# A helical minibinder against a YceI-like protein

## The target surface

The binder covered a stretch of β-strands and adjoining loops on a lipid/polyisoprenoid-binding YceI-like domain-containing protein from Ktedonobacterales. The strands presented mostly small or polar side chains, whereas the loops contributed several leucines, a methionine and some acidic residues. The 76-residue minibinder lay across this surface with two helices. All structures and outcomes described here were computed, and none was measured.

Target sequence: MLFTIDPLHSLVEFRVQHLKISIVKGRFSEMHGTIQLDANTPEKTTVQAAVKTESIYTGASQRDAHLRSADFFDVAKYPTISFESTQMRLVDQTRCYMEGLFSMHGVTRPITFQVTYTGTNRDPLTNAWRIGISATTKIDRRDFGMGFNRLITDGIAAIGNETIIEIHIEAIQML

Starting binder sequence: NKEAIKKTSEQIKKLKSLYKQVKKSLKKVKALHKKKGGDTIELKALIKGHKAFMEFLASKYKMYKKLKKKLEKANQ

Co-folded model of the target and the binder:
Amino acid sequence: MLFTIDPLHSLVEFRVQHLKISIVKGRFSEMHGTIQLDANTPEKTTVQAAVKTESIYTGASQRDAHLRSADFFDVAKYPTISFESTQMRLVDQTRCYMEGLFSMHGVTRPITFQVTYTGTNRDPLTNAWRIGISATTKIDRRDFGMGFNRLITDGIAAIGNETIIEIHIEAIQML
Amino acid sequence: NKEAIKKTSEQIKKLKSLYKQVKKSLKKVKALHKKKGGDTIELKALIKGHKAFMEFLASKYKMYKKLKKKLEKANQ
């Protein structure tokens, strides 16, 4: 069964520490992609998903402009963050590990998401099936060449390097 | 080598098939959107998502075509 990601009900959230005392959160919108669900052999399920880096939003326009610059995402040069699954390992009826190739800032690396299937319902407009999925992972943004920082008192970096990524997807069966 | 060329050709075939499926679905969603009066935010978003993913697939297709040509040259 082939599903398309609904950009209206799907997003990527990220968070990093600031000064080691607070959390800065941001999101990317306009996610697109597909889920090829294999009902007979769930481990054969595959995902391709992407977001536009220009959609970055943290709630502060000056910070968002800096995040789009060459110091961070460099959206003019790297317009897309993407994921292409390579392997799925079931944990139970609702949870799995999804391995794949994560591409960001011109760098592609294998990463693993912890994935939860959150449910299914009928779409009221199309009567097609909709599925809900949540996924999480951690990365070190330096592994993607995104190491911009400032040193403050005692050599402590102002911006955390560990980045927690949370993804929430709603997808609809293709008509 | 022959194995790498074969795997790349399989990826090209999969991308073409997927592109066709997404295009067919897009046509149906557009027709439904028009039938519903052309201002349904949910259907507009699905149309935008289909189009964005088709662009992504076209880009990957070009990448694999270039890779296949490079592998075939190396196999001469």

Each mutant was made from the best design so far, called the parent, and compared with it. Target residues are labelled as such, and all others belong to the binder.

## Both helices along the strands and loops

V22I, in helix 1, was predicted to be neutral and was not kept. Valine rested against target M174. Isoleucine preserved that contact and also reached target T34, to no evident advantage.

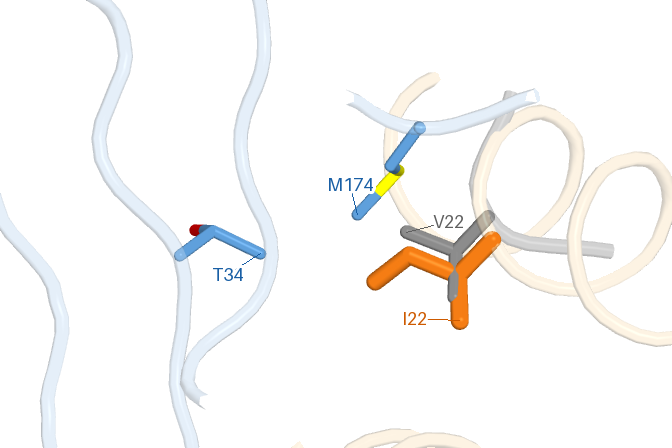
V22I beside target T34 and M174, with the old side chain in gray, the new one in orange and target residues in blue. Each close-up shows one of several predicted models, with close polar atoms joined by dashes; the text goes by what most predictions agree on, which may be fewer bonds.

The predicted effect of K60Y, in helix 2, was negative. Lysine had formed a salt bridge with target E84, whereas tyrosine only grazed target S82 and E84. Losing the charge pair probably explained the decline, and lysine was retained.

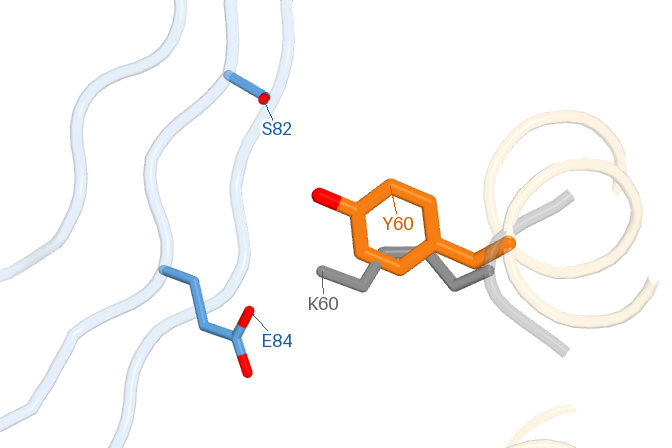
K60Y with target S82 and E84.

H50T, also in helix 2, was computed to be unfavorable and was discarded. Histidine lay against target T4, which the shorter threonine scarcely reached. The contact of L46 with target D6 and the salt bridge from K48 to target E30 also disappeared, suggesting that histidine helped seat this part of the helix.

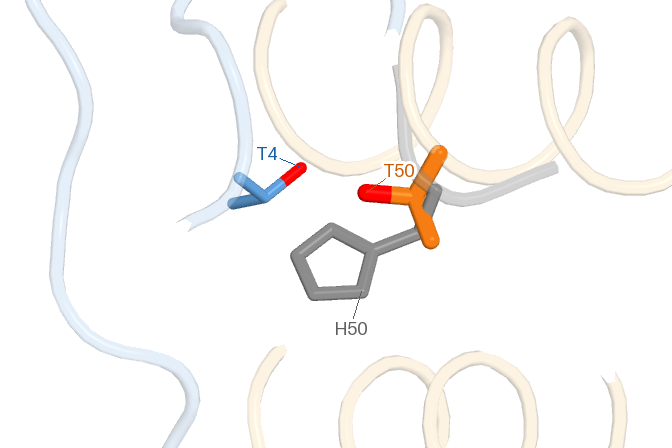
H50T with target T4.

Combining V22F and S25I in helix 1 with G49L in helix 2 greatly reduced predicted binding. In the parent, which was retained, V22 and S25 met target M174, and G49 lay just within reach of target P7 and H32. The mutant could not be placed reliably on the target. Crowding by the larger side chains was plausible, but no single mutation could be blamed.

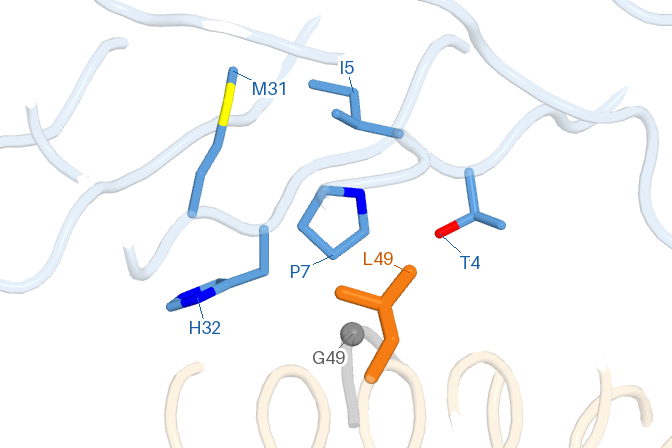
G49L among target T4, I5, P7, M31 and H32.

Q21A, in helix 1, left predicted binding essentially unchanged and was not adopted. Glutamine leaned on target L2, while alanine only brushed target L2 and M174. The salt bridge between K48 and target E30 was lost too, so neither interaction appeared essential.

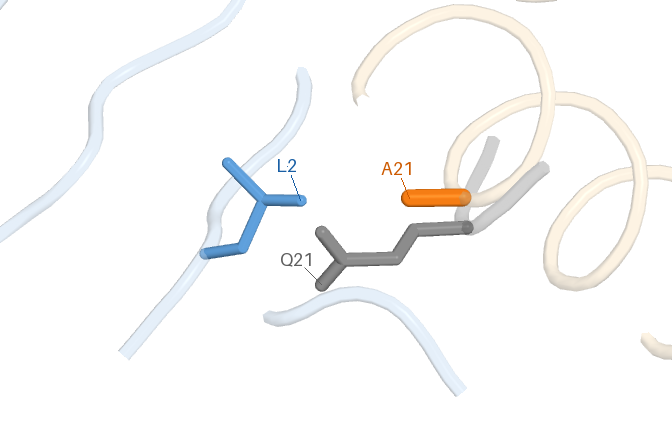
Q21A with target L2.

L46K, in helix 2, was predicted to be strongly deleterious and was rejected. Leucine fitted against target D6 and I172, but with lysine no dependable binding arrangement emerged. Despite the nearby aspartate, the site probably suited a nonpolar side chain, since a charged group is costly to remove from water.

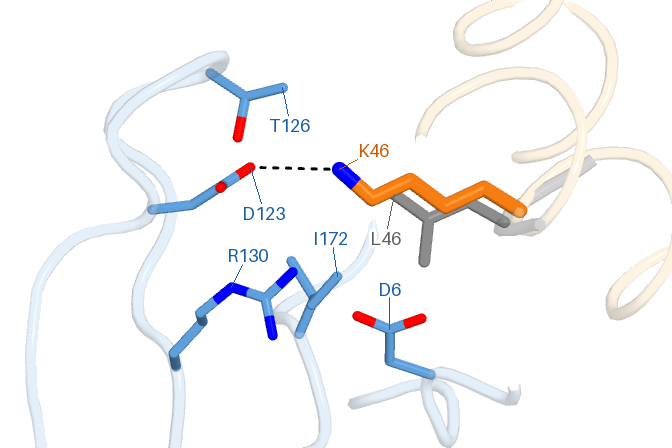
L46K among target D6, D123, T126, R130 and I172.

The computed effect of S25F, in helix 1, was neutral, and serine stayed. Phenylalanine kept the contact with target M174 and added target I172. Elsewhere, K36 reached target L125, and H50 and F53 gained interactions with target T4. However, L18 and Q21 lost target L2, and K28 lost its packing against target L175, so gains and losses may have cancelled.

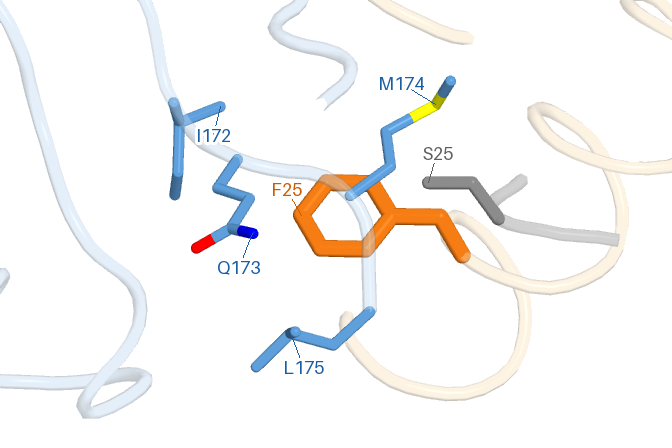
S25F with target I172, Q173, M174 and L175.

## The polar strand surface and its surroundings

L57Q, in helix 2, was predicted to be beneficial, and this mutant became the parent. Leucine had hardly engaged target Q48, whereas glutamine hydrogen-bonded to it. K60 also gained a hydrogen bond to that residue, while F53 lost contact with it. An amide able to donate and accept hydrogen bonds seemed a better partner for this polar site.

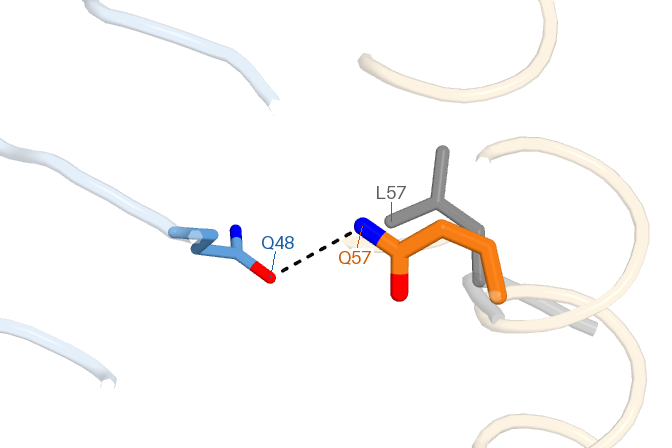
L57Q with target Q48.

For G49T, in helix 2, the predicted effect was strongly negative, and glycine was kept. Glycine had made only glancing contact with target P7 and H32, whereas threonine pressed against the proline. H50 gained target M174 and F56 gained target H32, but K60 lost its hydrogen bond to target Q48. These changes did not explain so large a penalty. Because both mutants that enlarged position 49 fared badly, the helix may have needed a very close approach here.

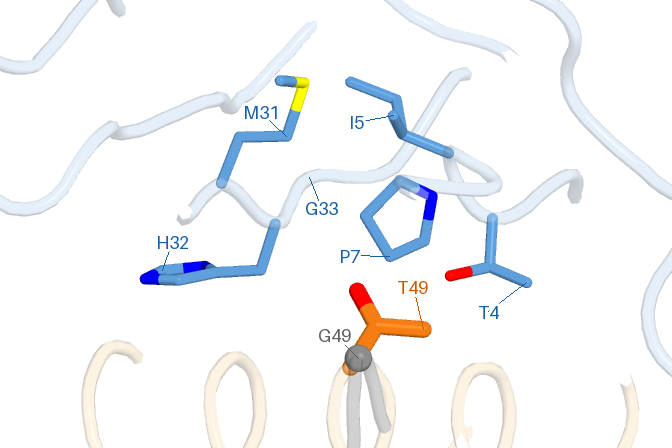
G49T among target T4, I5, P7, M31, H32 and G33.

Predicted binding was improved by F53H, in helix 2, which was carried forward. Phenylalanine had covered target G33 and T34. Histidine lay against target H32, G33 and Q48 and hydrogen-bonded to target H32 and Q48. F56 also reached those two residues and L18 reached target T34, although K60 lost its bond to target Q48. A flat ring bearing polar atoms apparently suited these strands better than a purely hydrophobic one.

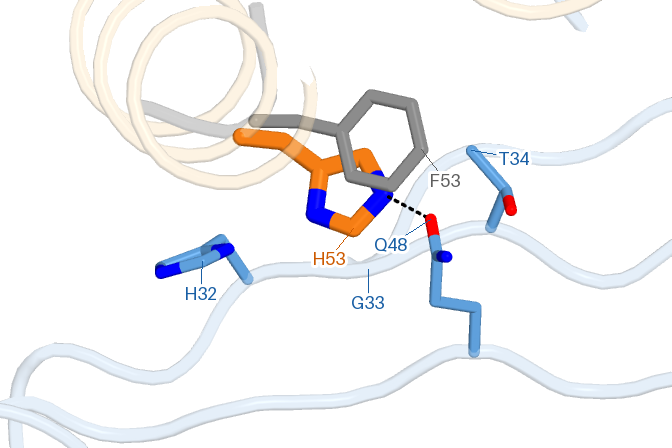
F53H with target H32, G33, T34 and Q48.

Together, the helix 1 mutations Q11R, K14L and Q21S were computed to be favorable, and all three entered the parent. Neither Q11 nor K14 had held a lasting contact. R11 now hydrogen-bonded to the backbone of target S85, and L14 met target T46, whose methyl group offers a small nonpolar surface. S21 gave up most of the glutamine's contact with target L2.

In helix 2, K60 and Y64 settled against target E84, with Y64 adding a hydrogen bond. Meanwhile, L18 lost target L2 and T34, and H53 lost its bond to target Q48. Extending the interface probably outweighed these losses, although the contribution of each mutation was unresolved.

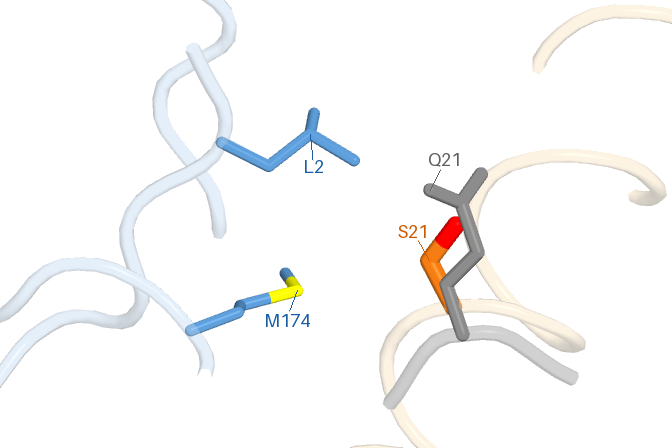
Q21S with target L2 and M174.

A52L, in helix 2, was predicted to be neutral and was not retained. Both side chains touched target H32, and the added bulk found no new partner.

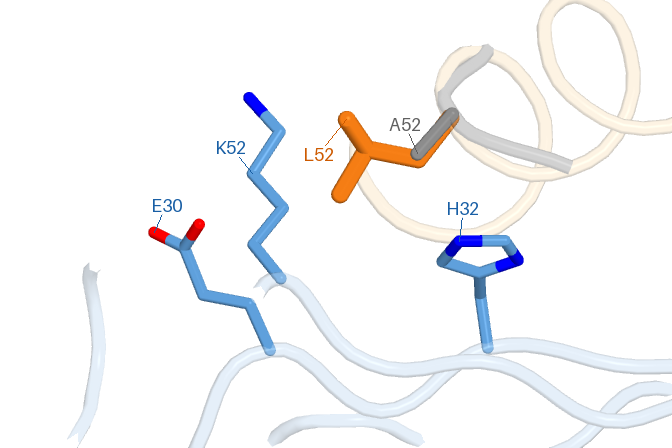
A52L with target E30, H32 and K52.

## The flanking loops and neighboring strands

With K36S, in helix 1, predicted binding was about the same, and the parent stood. Lysine had only skimmed target L125, and serine made no persistent contact, so there was apparently little to lose.

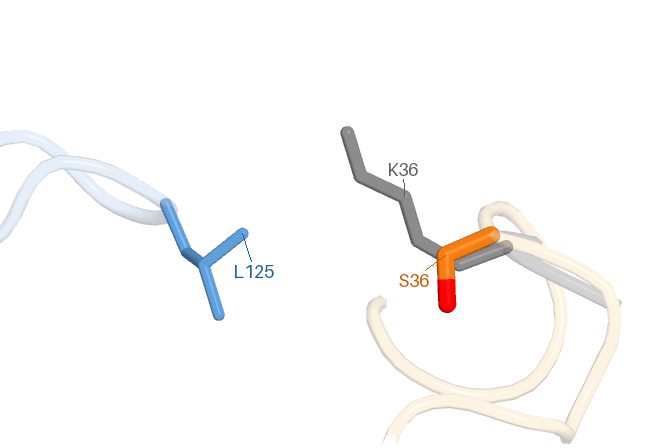
K36S with target L125.

The mutant carrying S21L and V22I in helix 1 and L43F in helix 2 was computed to be unfavorable and was dropped. L21 made fuller contact with target L2, as did F43 with target L125 and T126, while I22 remained on target M174. I41 reached target L8, and H53 and Q57 regained hydrogen bonds to target Q48. These added contacts left the decline unexplained.

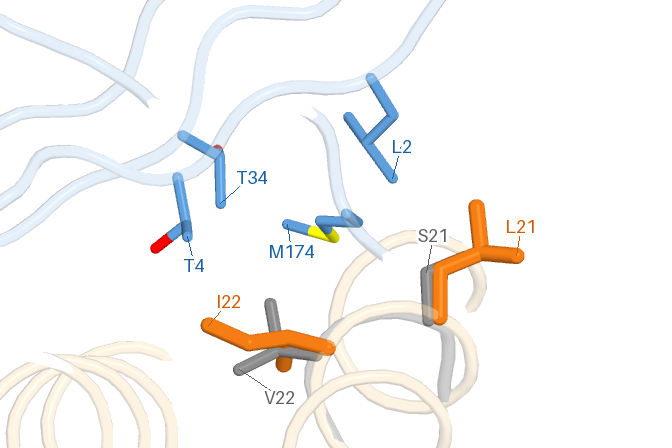
V22I and S21L with target L2, T4, T34 and M174.

V29L in helix 1, with K48A and A52V in helix 2, had no appreciable predicted effect, and none was kept. Positions 29 and 52 stayed against target L175 and H32, respectively. Alanine removed the salt bridge from K48 to target E30, again suggesting that this pair was dispensable, though compensation by the other mutations remained possible.

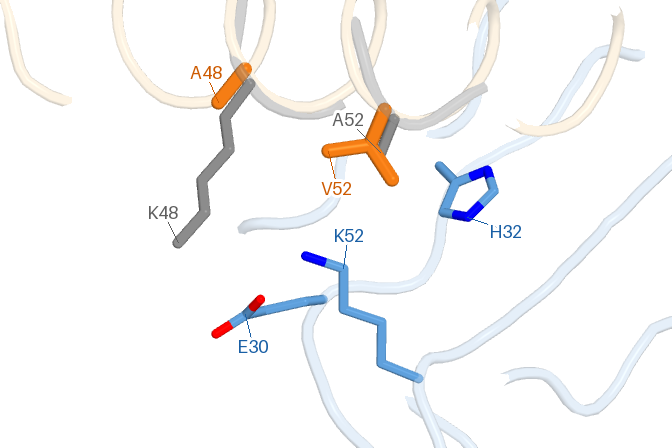
A52V and K48A with target E30, H32 and K52.

H53R, in helix 2, reduced predicted binding, so histidine remained. Arginine reproduced the hydrogen bond to target H32 and the packing against target H32, G33 and Q48. L18 gained target Q36 and S25 bonded to the backbone of target L175, but K60 and Y64 no longer nestled against target E84. The longer, charged side chain may have shifted the binder enough to loosen that region.

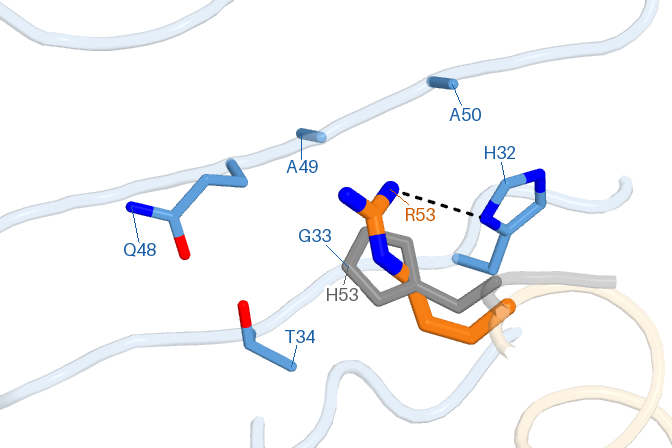
H53R among target H32, G33, T34, Q48, A49 and A50.

R11G and V29R in helix 1, combined with E42R in helix 2, were predicted to be strongly deleterious and were rejected. Glycine abolished the hydrogen bond to the backbone of target S85. R29 stayed against target L175 and bonded to the backbone of target Q173. Where E42 had rested on target L125, R42 formed a salt bridge with target D123 but also approached the positive charge of target R130. Repulsion, the lost bond and glycine's poor helix propensity could each have contributed.

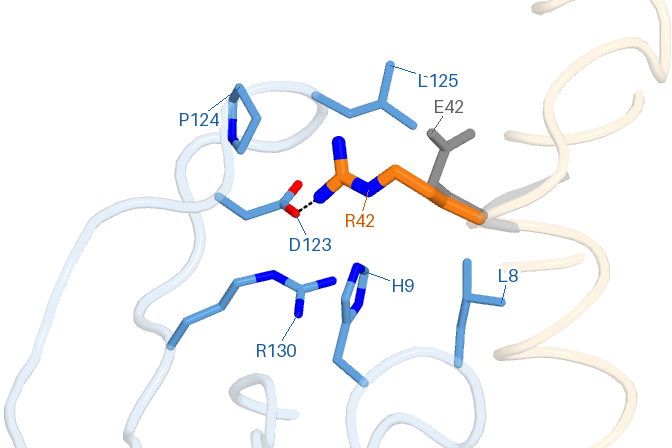
E42R among target L8, H9, D123, P124, L125 and R130.

## The interface as a whole

The best design carried Q11R, K14L, Q21S, F53H and L57Q. Its predicted binding was greatly improved over the start, and its interface was modelled with confidence.

Final binder sequence: NKEAIKKTSERIKLLKSLYKSVKKSLKKVKALHKKKGGDTIELKALIKGHKAHMEFQASKYKMYKKLKKKLEKANQ

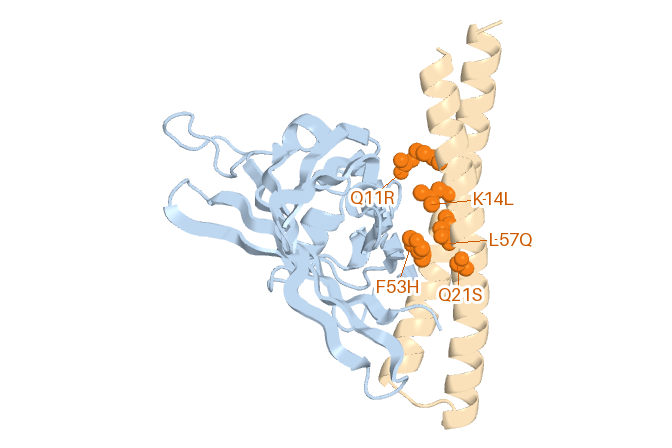
The final complex, with the target in pale blue, the binder in pale orange and side chains that differ from the start as orange spheres.

Over the strands, the predictions favored polar side chains of suitable size. Histidine at 53, facing target H32 and Q48, was preferred to both phenylalanine and arginine. Glutamine was preferred to leucine at 57, although its hydrogen bond did not persist in the final model. H50 covered target T4, F56 spanned target H32, A50 and S82, and K60 supplied a positive charge to target E84 alongside Y64. R11 and L14, favored as a set with S21, extended the interface to target S85 and T46.

Toward the loops, the favored design relied mainly on nonpolar contacts, with L46 against target D6 and I172, V22 against target M174, V29 against target L175 and L32 against target T126. Positions 25, 36, 48 and 52 appeared more tolerant of substitution.

The predictions argued against enlarging G49, placing lysine at 46, shortening H50 to threonine or exchanging K60 for tyrosine. Less directly, they cautioned against a positive charge near target R130. Extra hydrophobic bulk at positions already touching the target brought no predicted gain, even when it added contacts.